Client: The target is arthropod eukaryotic translation initiation factor eIF1: MSIQNLNTFDPFADAIKGADYDVQDGLVHIRIQQRNGRKTLTTVQGLSAEYDLKKIVRACKKEFACNGTVIEHPEYGEVLQLQGDQRENICQWLTKSGLAKPEQLKVHGF

The starting nanobody is: EVKLVESGGGLVQPGGSLRLSCAASGGDFSTGRMGWYRQTPGKQRDLVADINIFGKANYGDSVKGRFTISRDNTKNTVYLQMNSLKPEDTAVYYCARKSAELIGGILRESYYWGQGTQVTVSS

The two are predicted to dock like this:
Amino acid sequence: MSIQNLNTFDPFADAIKGADYDVQDGLVHIRIQQRNGRKTLTTVQGLSAEYDLKKIVRACKKEFACNGTVIEHPEYGEVLQLQGDQRENICQWLTKSGLAKPEQLKVHGF
Amino acid sequence: EVKLVESGGGLVQPGGSLRLSCAASGGDFSTGRMGWYRQTPGKQRDLVADINIFGKANYGDSVKGRFTISRDNTKNTVYLQMNSLKPEDTAVYYCARKSAELIGGILRESYYWGQGTQVTVSS
Repeated sequence: MSIQNLNTFDPFADAIKGADYDVQDGLVHIRIQQRNGRKTLTTVQGLSAEYDLKKIVRACKKEFACNGTVIEHPEYGEVLQLQGDQRENICQWLTKSGLAKPEQLKVHGF
Repeated sequence: EVKLVESGGGLVQPGGSLRLSCAASGGDFSTGRMGWYRQTPGKQRDLVADINIFGKANYGDSVKGRFTISRDNTKNTVYLQMNSLKPEDTAVYYCARKSAELIGGILRESYYWGQGTQVTVSS
């Protein structure tokens, strides 16, 4: 049974609880979290280090009409953060842009 | 709607060169992976080259070192420079743009295709 607080999570809390340890084997992890209050965030972890995440955020902000930034996570390194539930948008965008293959994408919280 | 129009095909002697162009319209060209594929009668389309939105190219083994893919996002055009052409390069060349949709939790890849341009390498 889920034991997590659905109102506000660290976007990486589920990754720390063991079920996500295999996510560090080259998968791209897409998660949502609801911050304090009502805004949802989408995070993207594990994109290839060869790509400039700031360029990716800029393209996503334009195409999804949302805010976004790159954050540094102490455990996971650089992580893409987008306002809203962008899980479907980012899956489609990463695939069509050639930045990730569908089999690399792991979407959490569907 | 995405529309792709190839040009630049023709008849060329072995050792010669051709440059193919693909003009794209509809949709945002700068957000899509582009590619060139080729097909001979009775066979499936084979990847010749593709190029992601940041300009990173991937090539089929038989064309590495001879062909160069490039894209110009300001002109919505992708190019294939073909050098040192061989009779084995004879085919219909198709421009393609990758698309993806998440349907029922399943991510589906598809392609938009042009009508193709014939390249014939013959003495």

Consultant: Every structure and change in binding described here is predicted rather than measured.

Client: Numbering sequentially along each chain, the first trial makes binder substitutions F54→I and A100→R. What happens?

Consultant: F54 in CDR2 rests against target Y51, K55, I56 and L99, while A100 in CDR3 meets target Q92 and T95. The modelled interface deteriorates, with no reliable placement for the nanobody. Losing the ring or adding a long, charged side chain could be responsible.

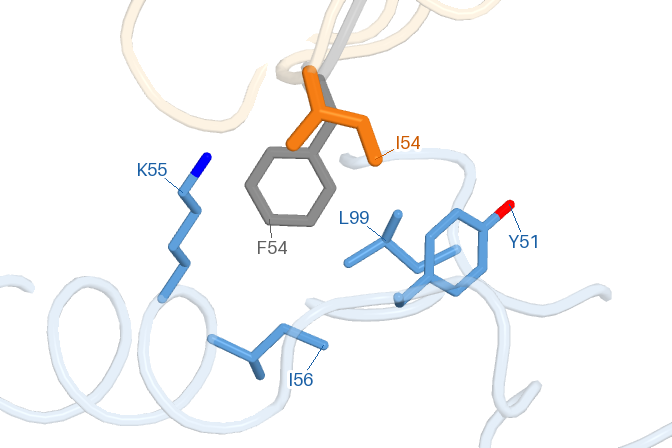
Binder F54→I overlaid on the earlier pose, with the old side chain gray, the new one orange, and target Y51, K55, I56 and L99 blue. In every panel, a dashed line is a polar contact in that particular model; some don't hold up in repeat predictions, and the text doesn't count them.

Client: What about A100→Y alone?

Consultant: This replaces the methyl group beside Q92 and T95 on a target helix. The modelled interface deteriorates sharply. The pose is uncertain, so contacts cannot explain why tyrosine fares badly in this sequence.

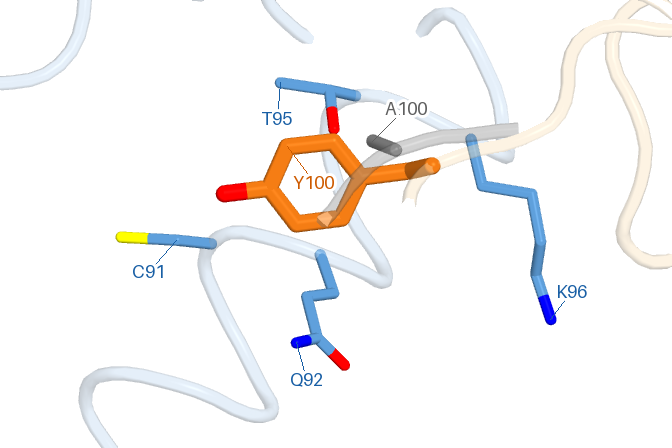
Binder A100→Y beside target C91, Q92, T95 and K96.

Client: And I53→N in CDR2?

Consultant: I53 nestles against target W93, S97 and L99, with a hydrogen bond between its backbone and that of S97. There is a large deterioration, and no dependable pose emerges. A polar amide probably suits this largely hydrophobic patch poorly.

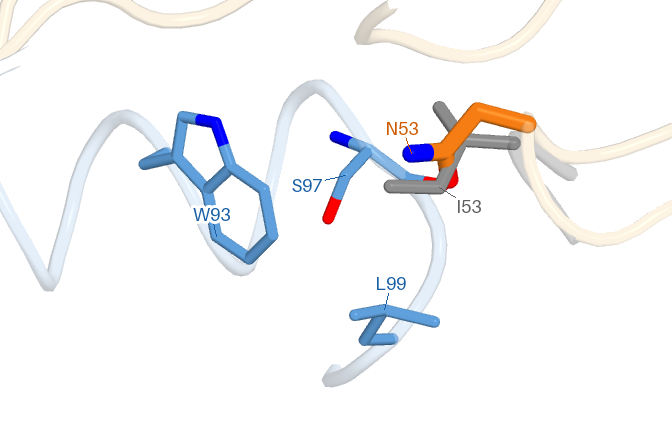
Binder I53→N overlaid on the earlier pose, with target W93, S97 and L99.

Client: How does E109→R in CDR3 fare?

Consultant: E109 lies against target T95 and P102. With its charge reversed, the modelled interface deteriorates. Arginine's contacts cannot be assigned, but the lysines in this part of the target may favor an acidic partner.

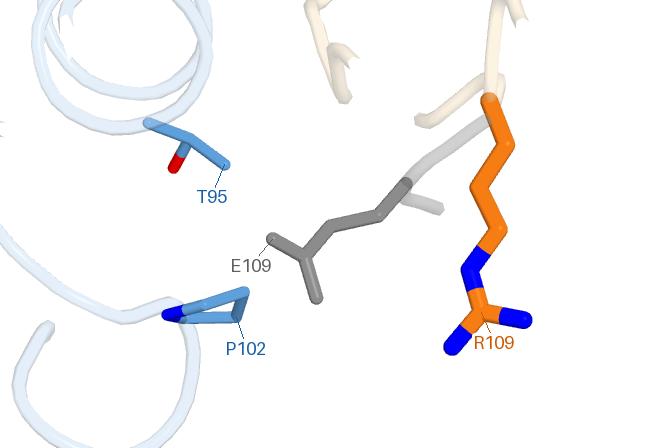
Binder E109→R overlaid on the earlier pose, with target T95 and P102.

Client: What does I53→T do?

Consultant: It replaces the isoleucine touching target W93, S97 and L99, and the modelled interface deteriorates greatly. No trustworthy pose results. Threonine keeps the branching but is shorter and more polar, suggesting that hydrophobic bulk matters here.

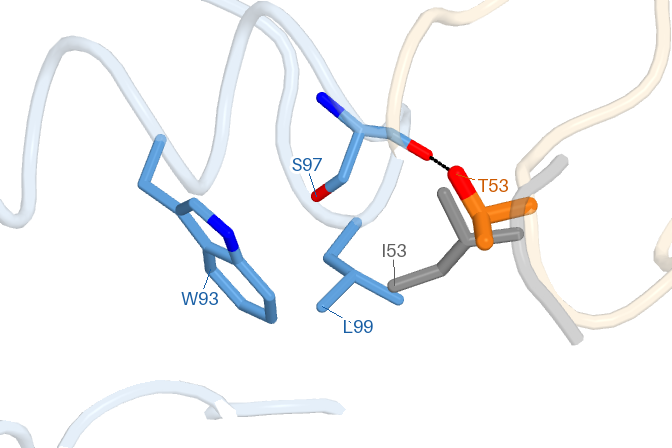
Binder I53→T beside target W93, S97 and L99.

Client: And L107→F in CDR3?

Consultant: L107 sits among target C91, Q92, T95 and P102. The modelled interface deteriorates severely, leaving the binding geometry unresolved. Both residues are hydrophobic, so the rigid ring may simply be a poorer fit.

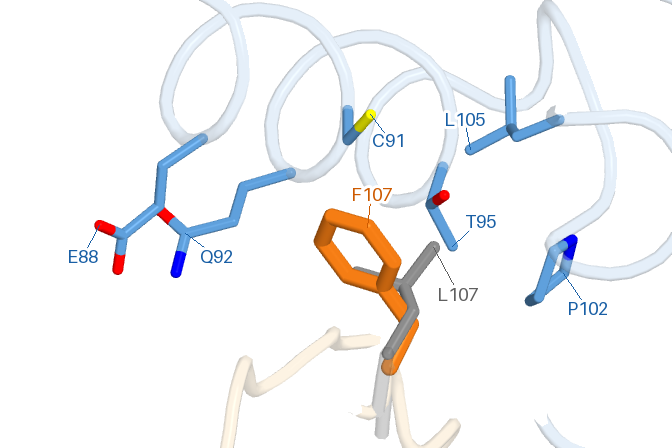
Binder L107→F among target C91, Q92, T95 and P102.

Client: What follows from L102→H in the same loop?

Consultant: L102 contacts target E88 and Q92, and its backbone hydrogen-bonds to Q92. Deterioration is again large. Without a credible pose, I can only suggest that histidine is too polar to replace leucine's packing.

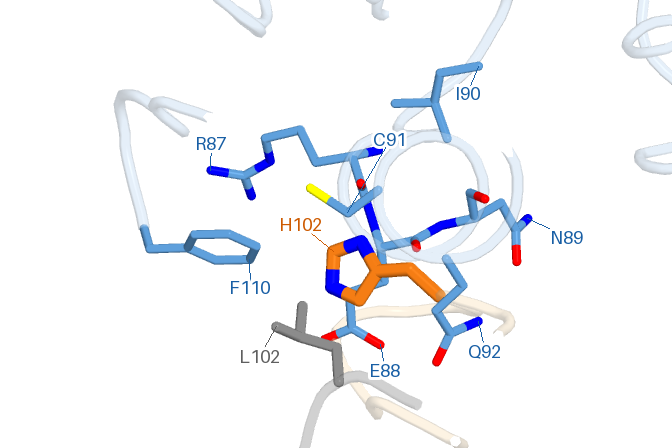
Binder L102→H overlaid on the earlier pose, near target E88, C91 and Q92.

Client: How about E109→Q?

Consultant: The glutamate beside target T95 and P102 becomes a neutral amide. The modelled interface deteriorates heavily, and the placement is unreliable. Since glutamine has nearly the same shape and arginine also loses, the negative charge probably matters.

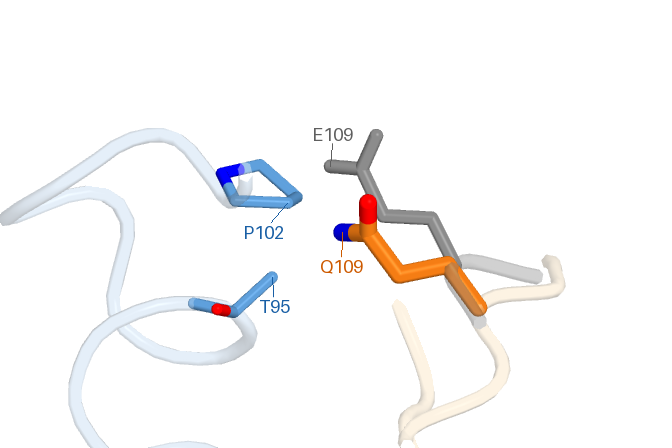
Binder E109→Q overlaid on the earlier pose, with target T95 and P102.

Client: What if F54→S and L102→A come together?

Consultant: F54 covers target Y51, K55, I56 and L99, and L102 meets target E88 and Q92. The modelled interface deteriorates sharply, with no clear pose. Both substitutions remove hydrophobic surface, a likely cause, though their shares cannot be separated.

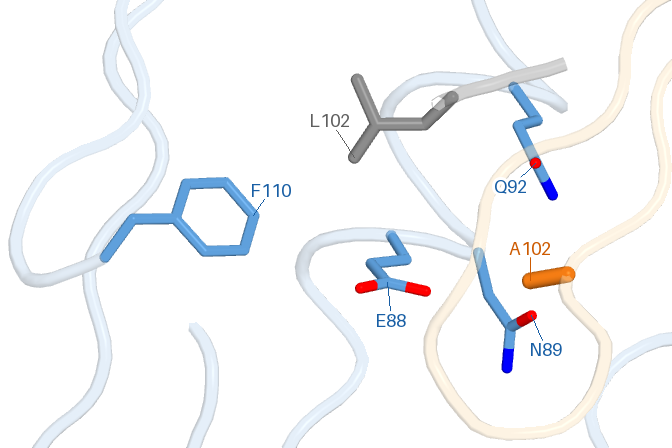
Binder L102→A overlaid on the earlier pose, with target E88, N89, Q92 and F110.

Client: Still on the starting design, what does K98→L in CDR3 do?

Consultant: Binder K98 leans on target K96, putting two positive charges close together. The modelled interface improves, and this variant becomes the incumbent. The pose shifts, with leucine still against K96, plausibly keeping the packing while relieving repulsion.

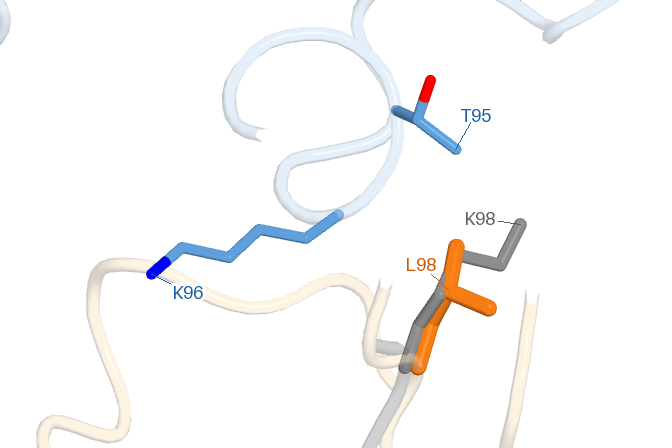
Binder K98→L beside target T95 and K96.

Client: And L98→Q from there?

Consultant: Replacing the leucine against target K96 leaves the modelled interface essentially unchanged, so L98 stays. Glutamine only grazes target T95 and K96, suggesting that losing the positive charge matters more than leucine's packing.

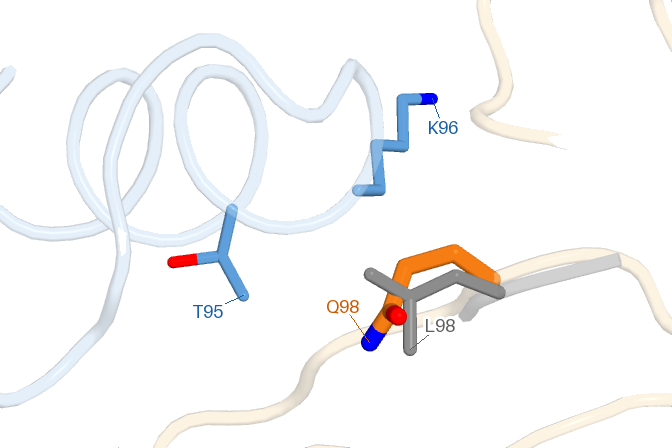
Binder L98→Q beside target T95 and K96.

Client: What happens with L102→Y?

Consultant: L102 has its contacts with target E88 and Q92. The modelled interface improves, and Y102 joins the incumbent. Tyrosine keeps those contacts and the backbone hydrogen bond while reaching target C91, and binder N52 now meets target L99. The broad ring may offer packing that the smaller, more polar histidine cannot.

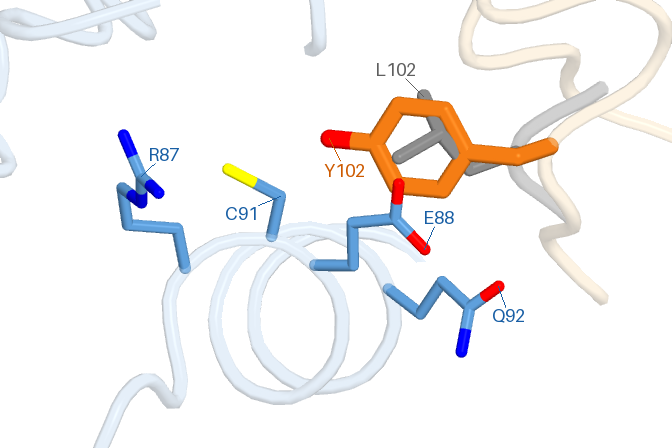
Binder L102→Y beside target R87, E88, C91 and Q92.

Client: How does G32→S in CDR1 compare?

Consultant: G32 just brushes target K96. The modelled interface improves, so S32 is carried forward. Serine makes only glancing contact with target K96 and S97, too little to explain the gain. It might restrain a loop that glycine leaves flexible.

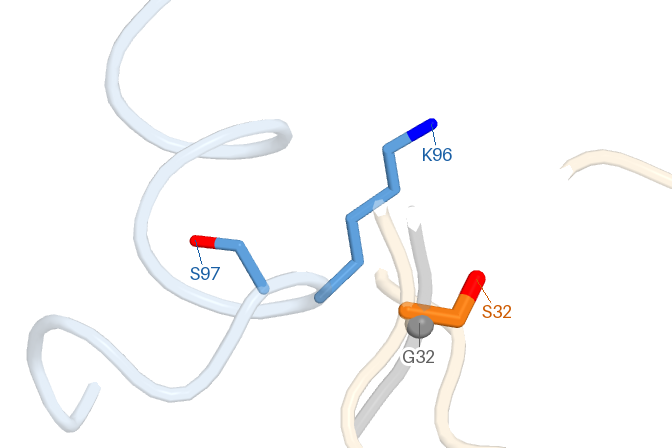
Binder G32→S beside target K96 and S97.

Client: And A57→T in CDR2?

Consultant: A57 has no consistent contact with the target. The modelled interface holds level, and the incumbent keeps alanine. Threonine also lacks a steady partner, which probably explains this, although binder T31 gains contact with target W93.

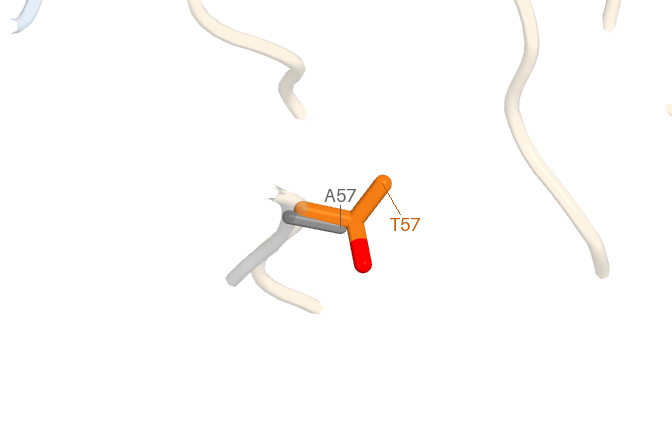
Binder A57→T, with no target residue near enough to draw.

Client: What about E101→H in CDR3?

Consultant: E101 only skims target Q92. The modelled interface is about the same, so E101 remains. Histidine touches Q92 just as lightly, suggesting that this side chain contributes little.

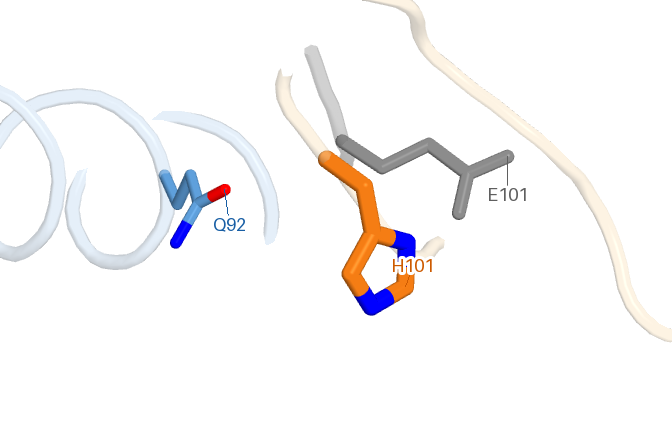
Binder E101→H beside target Q92.

Client: How do Y102→M and E109→F fare together?

Consultant: Binder Y102 lies against target E88, C91 and Q92, and E109 against target T95 and P102. The modelled interface deteriorates greatly, and neither substitution is kept. Both new residues retain those partners, and methionine adds target F110, but the pose shifts. Binder L98 trades target K96 for T95, while binder F54 and L107 lose target K55 and C91 respectively. Losing the acid would fit the other results at 109, but methionine may contribute too.

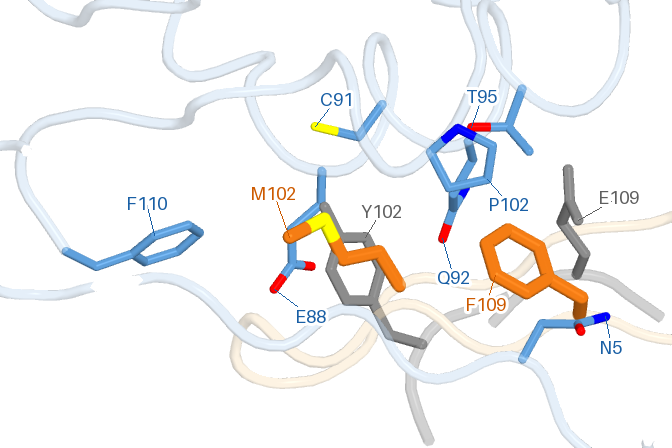
Binder Y102→M and E109→F, with the old binder overlaid on the new pose, near target E88, C91, Q92, T95, P102 and F110.

Client: And R33→Q in CDR1 with A100→Y?

Consultant: R33 touches target G98 and forms a backbone-to-backbone hydrogen bond with target K96, while A100 meets target Q92 and T95. The modelled interface improves, and both substitutions enter the incumbent. Q33 preserves arginine's contacts, and Y100 rests on target Q92 and hydrogen-bonds to it. Binder Y102 exchanges its packing on target E88 and Q92 for a hydrogen bond to Q92, binder L107 loses Q92, and binder E109 gains a salt bridge with target K101. Less positive charge near target K96 may help, as may the new polar bonds, but this trial cannot divide the credit.

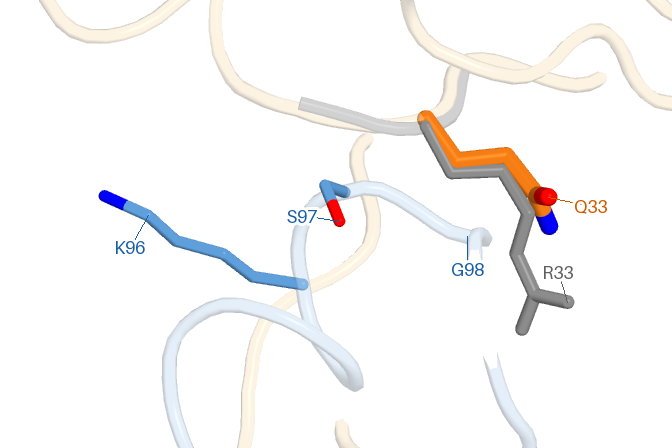
Binder R33→Q beside target K96, S97 and G98.

Client: What does Y100→A do, with Q33 retained?

Consultant: It removes the tyrosine bonded to target Q92. The modelled interface is roughly unchanged, so the incumbent keeps Y100. Alanine touches target Q92 and T95. Binder Y102 gains packing on target E88 and C91, and binder N52 bonds to the backbone of target G98, but Y102's new hydrogen bond and E109's salt bridge disappear. R33→Q therefore probably supplies most of the preceding gain. Tyrosine at 100, so costly in the starting design, seems to depend on its surroundings.

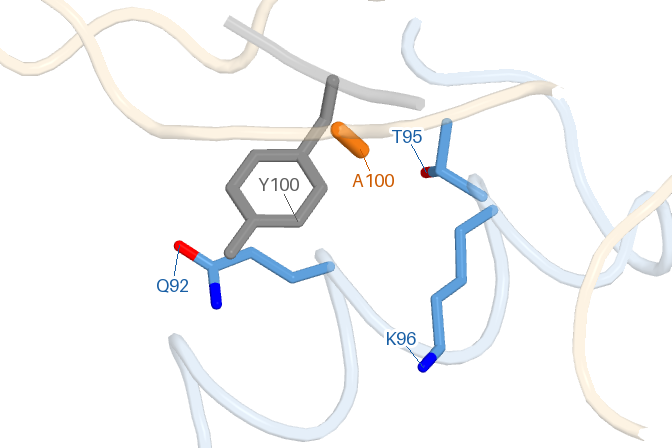
Binder Y100→A beside target Q92, T95 and K96.

Client: Which design is best overall?

Consultant: The incumbent, carrying G32→S, R33→Q, K98→L, A100→Y and L102→Y. Its interface is confidently predicted and ranks far above the starting one.

Its sequence is: EVKLVESGGGLVQPGGSLRLSCAASGGDFSTSQMGWYRQTPGKQRDLVADINIFGKANYGDSVKGRFTISRDNTKNTVYLQMNSLKPEDTAVYYCARLSYEYIGGILRESYYWGQGTQVTVSS

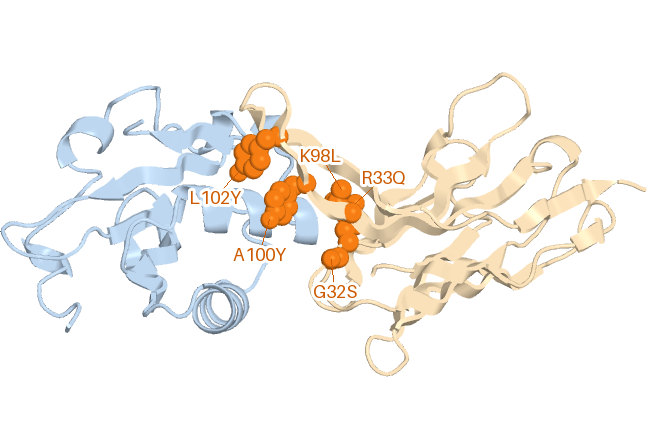
The whole final complex, with the target pale blue, the binder pale orange, and side chains that differ from the start as orange spheres.

Client: What does this target want from a binder?

Consultant: The predictions favor hydrophobic bulk in CDR2, with I53 against target W93 and L99 and the F54 ring across target Y51, K55, I56 and L99, although no trial changes F54 alone. Beside them, binder N52 hydrogen-bonds to target Y51, and binder K56 forms a salt bridge with target E50.

In CDR3, they favor tyrosine at 102 by target Q92, leucine at 107 by target C91, and glutamate at 109 near target K101. Around target K96, they prefer serine at binder position 32 and uncharged side chains at 98 and probably 33. Binder positions 57 and 101 tolerate the alternatives tried, and 100 accepts alanine or tyrosine in the final background. The predictions argue against polar residues at binder position 53, histidine at 102, phenylalanine at 107, loss of the acid at 109, and positive charge facing target K96.